# Reviewing a nanobody interface with YloU

An arginine offers its positive charge from a strand of the target, the alkaline shock family protein YloU from Micrococcales. The same site takes in a largely hydrophobic helix face and a loop near the N-terminus. All structures here are models, and every effect on binding is predicted by evaluating them, not measured.

Target sequence: MATTGKDPPLEVTEADTVAAAVLGCAGVARMHAGGIPPVATYLPGRRVAGVRLTDSAIEVAVVARPGVRVPTLDTEVRAALAPLARGRAVDVHVADIDMEG

Starting nanobody: QVQLQESGGGLVQAGGSLRLSCAASGRTFDLLAMGWYRQAPGKERELVATIFLDGETIYADSVRGRFTIARDNAKNTVYLQMNSLNPEDTAVYYCNAIGPDSDPSGYRAYWGQGTQVTVSS

Modelled complex:
Amino acid sequence: MATTGKDPPLEVTEADTVAAAVLGCAGVARMHAGGIPPVATYLPGRRVAGVRLTDSAIEVAVVARPGVRVPTLDTEVRAALAPLARGRAVDVHVADIDMEG
Amino acid sequence: QVQLQESGGGLVQAGGSLRLSCAASGRTFDLLAMGWYRQAPGKERELVATIFLDGETIYADSVRGRFTIARDNAKNTVYLQMNSLNPEDTAVYYCNAIGPDSDPSGYRAYWGQGTQVTVSS
Repeated sequence: MATTGKDPPLEVTEADTVAAAVLGCAGVARMHAGGIPPVATYLPGRRVAGVRLTDSAIEVAVVARPGVRVPTLDTEVRAALAPLARGRAVDVHVADIDMEG
Repeated sequence: QVQLQESGGGLVQAGGSLRLSCAASGRTFDLLAMGWYRQAPGKERELVATIFLDGETIYADSVRGRFTIARDNAKNTVYLQMNSLNPEDTAVYYCNAIGPDSDPSGYRAYWGQGTQVTVSS
């Protein structure tokens, strides 16, 4: 059933698509929601933590699963984002390691 | 806190079809996306298909035109219709869902236990 018309429909953005691609990586526990300043994309009424998009770069911040080697995770995330990059640089930050999910 | 239950896997001859289902339960409001990944023996897990909350879909090139993902929002269930199967589609298929981790959260992935699909020639 459609909503009653007061709530705007959720629009899936490029930031959401980037987050979903990163989260498909086996070594990623979650997107990182912290930092000063946080890596995030701010949208009407919500934000996408761990994704920042500019004309020249895709920046992502992630929390690694326990036991994952950082260079391996970095490679995995870059491979997942390559089809989305469209000539932009990809900056991957492994900001923390999840001890247990 | 989302639990995913896959079903519909099995043995099928090449050229055949299967339909996988994945039902989500728990805190299922605000799921951004649901989808399917697969892992064949000795290979890394790979994307098969994703469907987002707004209905937008993404498919791996290897399955485009043969597989269709669909979502029943009332049942919080995602389906994967797999047609024209070949032995290279043999894998464990995993459902996933993307949703909030915590408030004011980042996103995280939730994964099912996997269902075996075997395509014989």

Residues are numbered sequentially along each chain, without an antibody numbering scheme.

In the starting model, the binder's CDR2 lies against target Leu10 and Val12 in the loop and Thr17 and Ala20 on the helix. CDR1 touches Asp16, while framework residues Tyr37 and Trp111 cover Gly24. CDR3 spans helical Leu23 and the strand residues Arg30 and Met31, with binder Asp101 forming a salt bridge to that arginine. Each trial modifies the incumbent, the best design so far, and is compared with it.

## The helix face and neighboring strands

Trial 1 changes phenylalanine 52 to leucine, serine 105 to asparagine and tyrosine 107 to asparagine. Binder Phe52 rests on target Val12, Thr17 and Ala20, Ser105 grazes Ala33 and Ala49, and Tyr107 contacts Val48 while pairing backbones with Met31. Predicted binding is greatly reduced, and no reliable pose emerges. Removing two aromatic rings may cost too much packing, but the effects cannot be separated.

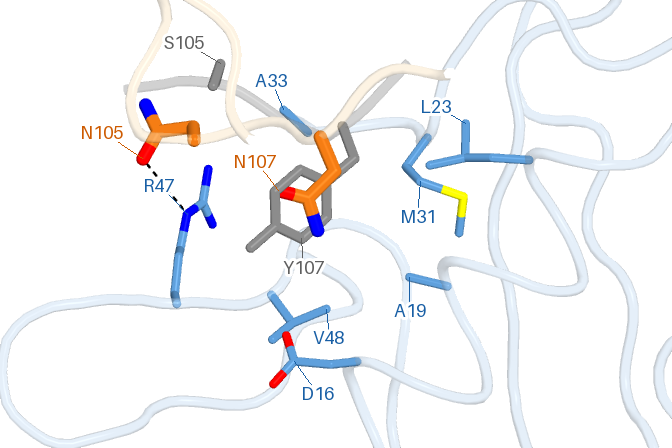
Tyrosine 107 to asparagine and serine 105 to asparagine near target Met31, Ala33 and Val48, with old side chains gray, new ones orange and target residues blue. The close-ups each come from a single predicted structure, whose polar contacts are dashed; a bond that most other predictions lack is treated as absent in the text.

Trial 2 takes leucine 32 to tyrosine, arginine 108 to valine and alanine 109 to leucine. The original residues lie against target Asp16, Arg30 and Leu23, respectively. The set is computed to be strongly unfavorable, leaving the binder's placement uncertain. Crowding at Leu23 is one possible cause among several.

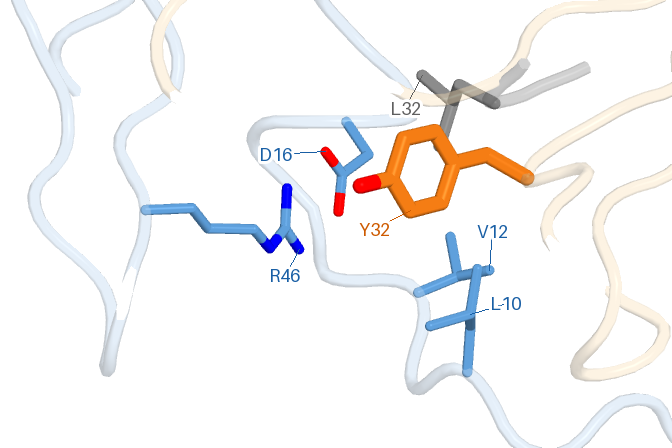
Leucine 32 to tyrosine, with target Val12, Asp16 and Arg46.

Trial 3 makes one substitution, tyrosine 107 to leucine, at the CDR3 residue that touches target Val48 and hydrogen-bonds to Met31 through its backbone. Predicted binding is improved, and this variant becomes the incumbent. The backbone bond survives, the Val48 contact goes, and binder Arg45 now meets target Ala26. A smaller hydrophobic side chain may let CDR3 sit more comfortably against the strand.

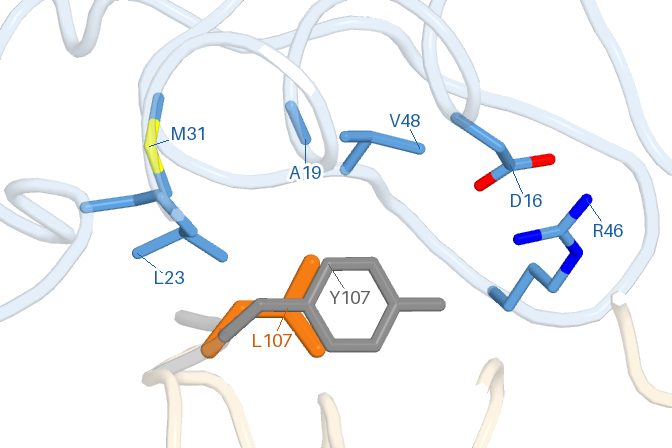
Tyrosine 107 to leucine, with target Leu23, Met31 and Val48.

Trial 4 combines leucine 32 to phenylalanine, isoleucine 98 to threonine and aspartate 101 to glutamate. Binder Leu32 touches target Asp16, Ile98 covers Ala20 and Leu23, and Asp101 pairs with Arg30. Predicted binding is sharply reduced, with no dependable model of the complex. Threonine puts a hydroxyl on a nonpolar patch and glutamate lengthens a salt-bridging side chain, so either could contribute, as could the new ring.

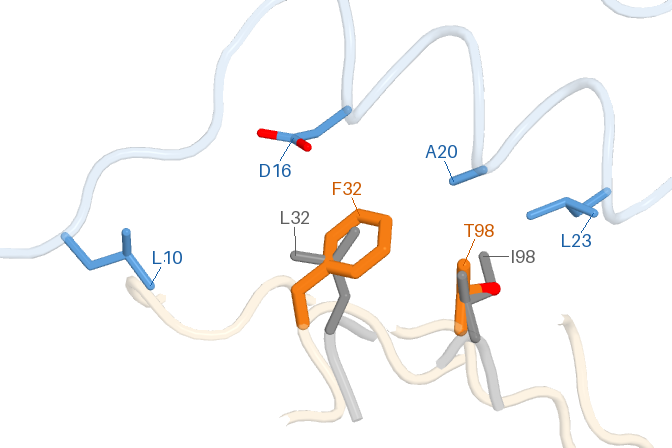
Isoleucine 98 to threonine and leucine 32 to phenylalanine, with target Asp16, Ala20 and Leu23.

Trial 5 changes only phenylalanine 52 to glutamine, replacing the ring over target Val12, Thr17 and Ala20. The substitution is computed to be highly unfavorable, and the binder finds no convincing position. This patch, where loop meets helix, probably needs a broad nonpolar surface that a flexible amide cannot supply.

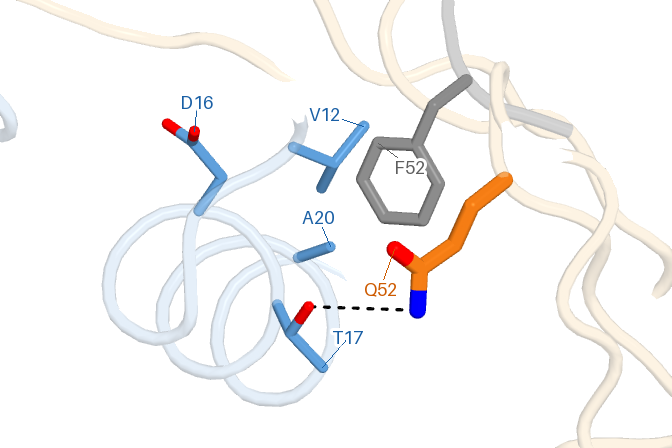
Phenylalanine 52 to glutamine, with target Val12, Asp16, Thr17 and Ala20.

Trial 6 brings together phenylalanine 52 to leucine, leucine 107 to isoleucine and arginine 108 to tyrosine. Binder Phe52 covers the Val12 patch, Leu107 pairs backbones with target Met31, and Arg108 lies on target Arg30, close to the like charge of Arg65. Predicted binding is again much reduced, and the pose is unresolved. Loss of the ring at 52 is shared with trials 1 and 5, which makes it a suspect.

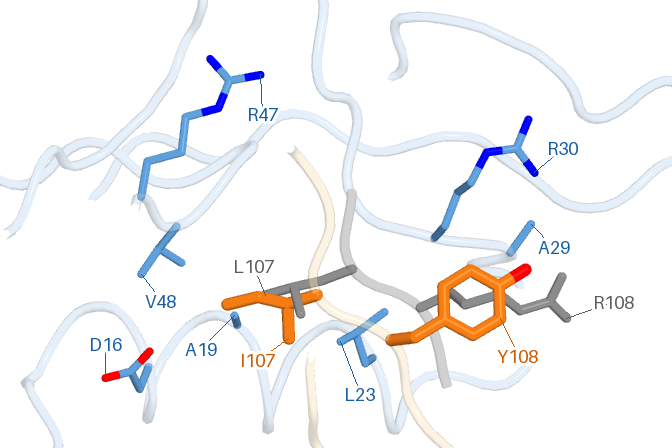
Leucine 107 to isoleucine and arginine 108 to tyrosine, with target Leu23, Ala29, Arg30 and Val48.

Trial 7 tests alanine 109 to tyrosine, where the binder's methyl group meets target Leu23. The change is computed to be very unfavorable and yields no trustworthy pose. CDR3 likely runs too close to the helix here to admit a large side chain, which also fits the result with leucine in trial 2.

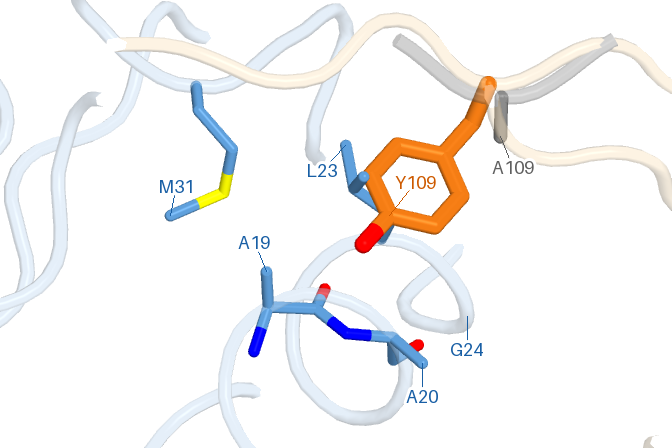
Alanine 109 to tyrosine, laid onto the earlier design's pose, with target Ala20, Leu23 and Gly24.

Trial 8 substitutes phenylalanine 52 to isoleucine, leucine 53 to threonine and leucine 107 to methionine. Besides the Phe52 packing and the Leu107 backbone bond, this involves Leu53's contact with target Met1 and Leu10. Predicted binding is greatly reduced, with no settled placement. No single substitution can be blamed, though every variant so far without an aromatic residue at 52 has fared this way.

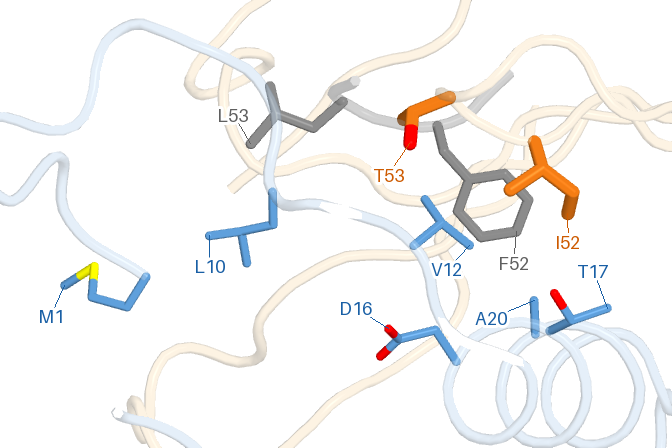
Phenylalanine 52 to isoleucine and leucine 53 to threonine, with target Met1, Leu10, Val12 and Ala20.

## The N-terminal loop and the Met31 edge

Trial 9 changes aspartate 54 to asparagine. This CDR2 aspartate touches target Val12 and hydrogen-bonds to its backbone. The substitution is computed to be favorable and joins Leu107 in the incumbent. Asn54 still touches Val12 but loses the hydrogen bond, so the contacts do not explain the gain. Removing a negative charge near target Glu11 may be the reason.

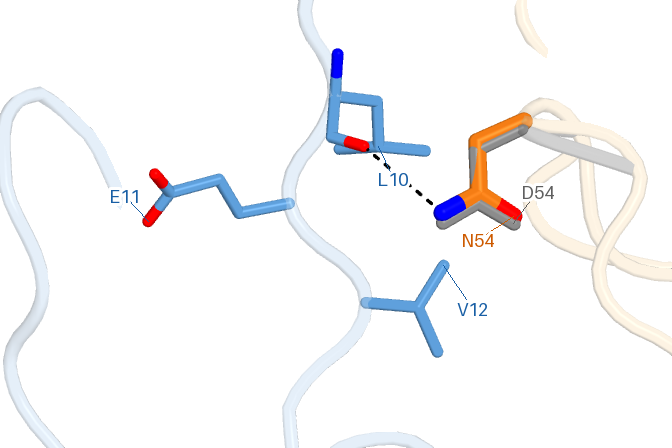
Aspartate 54 to asparagine, with target Leu10, Glu11 and Val12.

Trial 10 tries leucine 107 to phenylalanine. In the current model, the leucine both packs against target Met31 and shares a backbone hydrogen bond with it. Predicted binding is reduced. Phe107 loses both interactions and only brushes target Asp16, Leu23 and Arg46. Together with trial 3, this suggests that leucine fits here better than an aromatic ring.

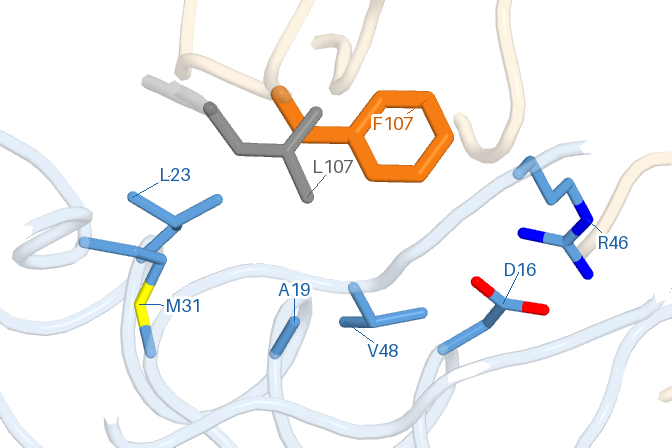
Leucine 107 to phenylalanine, with target Asp16, Leu23, Met31 and Arg46.

Trial 11 changes leucine 53 to arginine, at the binder's contact with target Leu10. The result is computed to be strongly unfavorable. Arg53 still reaches Leu10 but gains no salt bridge, and binder Glu44 ends up near the like-charged target Glu76. An unpaired charge on a hydrophobic contact may be costly, although the contacts only partly account for so large a loss.

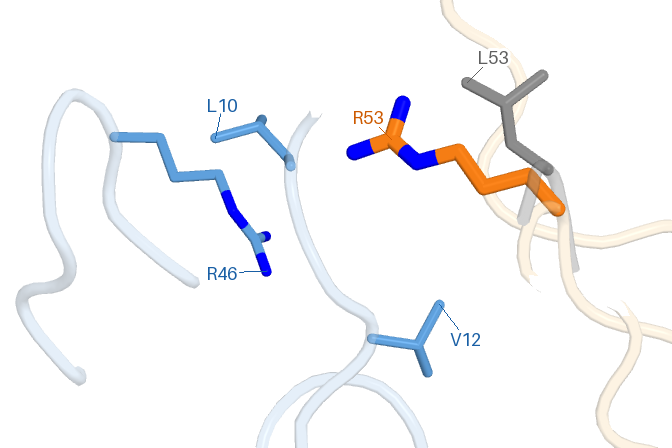
Leucine 53 to arginine, with target Leu10, Val12 and Arg46.

## Asp16, the helix and the target's arginines

Trial 12 combines leucine 32 to tyrosine, phenylalanine 52 to tryptophan and arginine 108 to tyrosine. Binder Leu32 touches target Asp16, Phe52 covers Val12, Thr17 and Ala20, and Arg108 lies against Arg30. Predicted binding is improved, and all three enter the incumbent.

Tyr32 hydrogen-bonds to target Asp16, and Trp52 extends the old packing to that residue. Tyr108 rests on target Ala29 and Arg30 and hydrogen-bonds to Arg65, removing a positive charge from a positive neighborhood. The pose also shifts: binder Tyr37 bonds to the Ala20 backbone, and Glu56 touches Val12 and bonds to its backbone, while Leu53 and Asn54 give up their packing on Leu10 and Val12. Credit belongs to the set. Each new tyrosine appeared earlier in an unfavorable combination, so those trials did not rule it out.

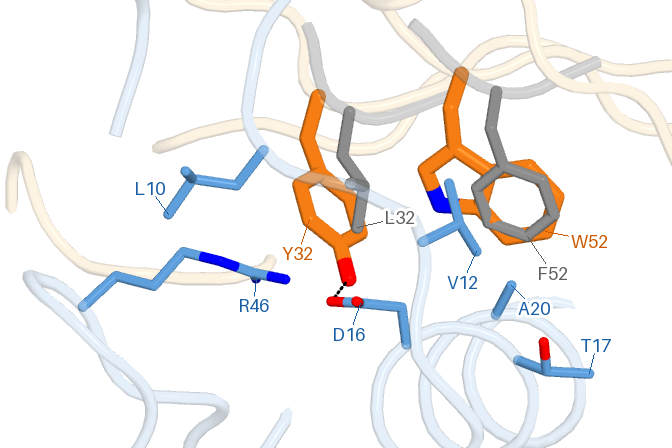
Phenylalanine 52 to tryptophan and leucine 32 to tyrosine, with target Val12, Asp16, Thr17 and Ala20.

## The rim of the interface

Trial 13 changes phenylalanine 29 to glycine, leucine 53 to arginine and proline 100 to phenylalanine. None of these binder residues holds a persistent target contact in the incumbent. Predicted binding is greatly reduced, and the replacements make no lasting contacts either. Binder Leu107 moves its packing from target Met31 to Leu23, Tyr108 loses its bond to Arg65, and Asn54 settles against Leu10. The effect seems indirect, perhaps through altered loop shapes.

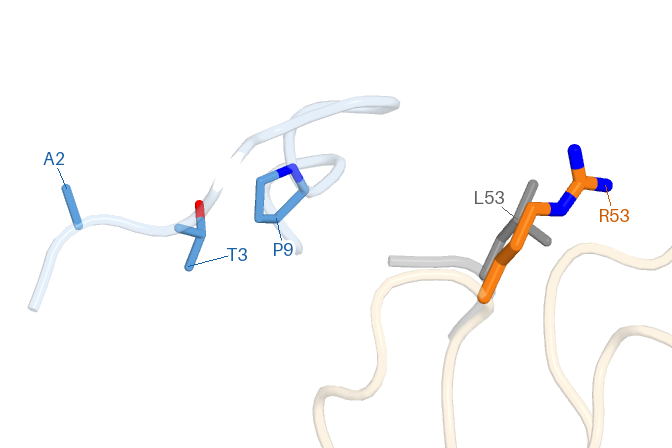
Leucine 53 to arginine, with target Ala2, Thr3 and Pro9.

Trial 14 pairs phenylalanine 29 to glycine and proline 100 to phenylalanine with tryptophan 52 to phenylalanine. Of the old residues, only Trp52 steadily touches the target, at Val12, Asp16, Thr17 and Ala20. The combination is computed to be highly unfavorable. Phe52 retains only Val12 and Ala20, and binder Leu107 again trades Met31 packing for Leu23. The smaller ring may matter, but two substitutions shared with trial 13 confound the comparison.

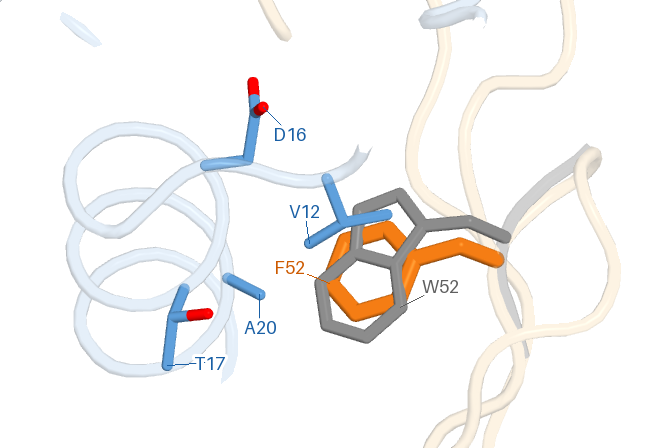
Tryptophan 52 to phenylalanine, with target Val12, Asp16, Thr17 and Ala20.

Trial 15 isolates proline 100 to phenylalanine, at a CDR3 position with no stable target contact. Predicted binding is sharply reduced. Phe100 merely skims target Arg46. The binder loses the Tyr37 bond to Ala20, the Tyr108 bond to Arg65 and the Trp52 contact with Asp16, while Asn54 and Leu107 gain packing on Leu10 and Leu23. Proline restricts the backbone and probably holds CDR3 in shape. This substitution alone could account for the two preceding results.

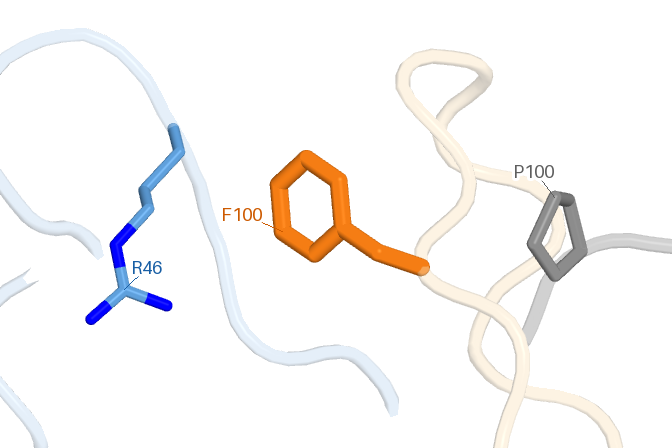
Proline 100 to phenylalanine beside target Arg46, with the old binder laid onto the new pose.

Trial 16 returns asparagine 54 to aspartate. In the shifted pose, the asparagine hydrogen-bonds to the backbone of target Leu10. The reversal is computed to be strongly unfavorable. Asp54 touches Leu10 without that bond, and binder Glu56 loses its bond to Val12. As in trial 9, the neutral amide is preferred, plausibly because it can donate a hydrogen bond and adds no charge near target Glu11.

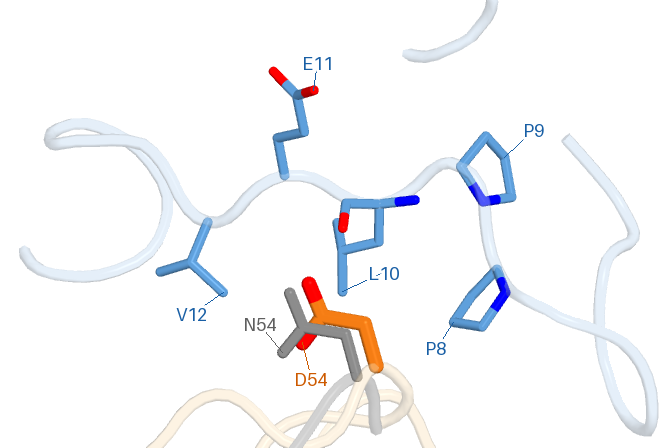
Asparagine 54 to aspartate, with target Leu10, Glu11 and Val12.

Trial 17 changes aspartate 30 to arginine in the binder's CDR1, where the aspartate has no regular contact with the target. Predicted binding is greatly reduced. The new arginine forms a salt bridge with target Asp7, and binder Leu107 gains contact with Leu23, but Tyr32 leaves Asp16 and Tyr37 loses its bond to Ala20. Reaching a peripheral charge appears to pull the binder off more valuable contacts.

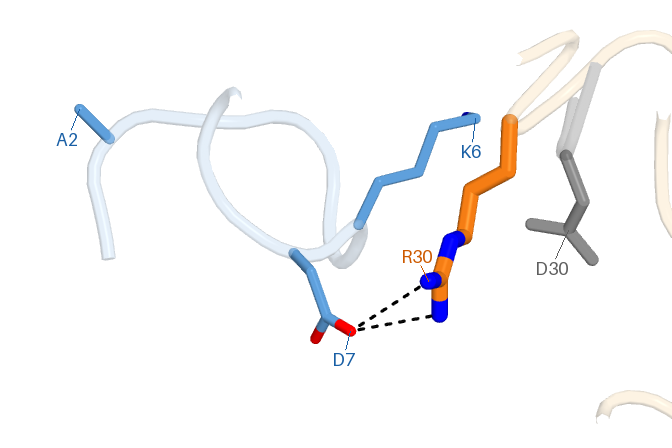
Binder aspartate 30 to arginine, with target Ala2, Lys6 and Asp7.

## The whole interface

The best design is the one from trial 12, carrying Tyr32, Trp52, Asn54, Leu107 and Tyr108. Its predicted binding is greatly improved over the start, and its interface is modelled with confidence.

Final nanobody: QVQLQESGGGLVQAGGSLRLSCAASGRTFDLYAMGWYRQAPGKERELVATIWLNGETIYADSVRGRFTIARDNAKNTVYLQMNSLNPEDTAVYYCNAIGPDSDPSGLYAYWGQGTQVTVSS

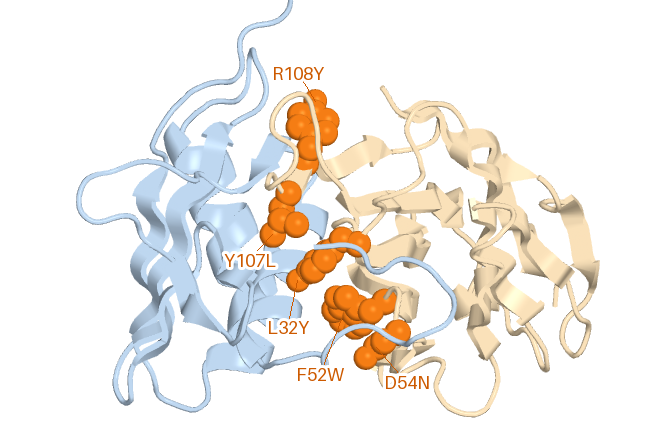
The final complex, with the target pale blue, the binder pale orange and side chains that differ from the start as orange spheres.

The predictions favor nonpolar cover for the target's helix. That means a large aromatic at binder position 52 over Val12, Thr17 and Ala20, and a small residue at 109 against Leu23. Binder Ile98 lies on Ala20 and Leu23, with Tyr37 and Trp111 over Gly24. Along the strand, they favor leucine at 107, packed on target Met31, in a CDR3 that pairs backbones with Met31 and Ala29.

Around this core, the favored model gives the target's polar groups suitable partners: Asp101 for Arg30, Tyr108 for Arg65, Tyr32 for Asp16, and Asn54 and Glu56 for the backbone of Leu10 and Val12. The two tyrosines and Trp52 are supported as a group, not individually.

The predictions argue against glutamine at 52, and less directly against aliphatic residues there. They also disfavor arginine at 53, negative charge at 54, rings at 107 and bulk at 109. Pro100 is best kept despite making no steady contact, and a salt bridge at the rim is a poor trade when it costs hydrogen bonds to the helix.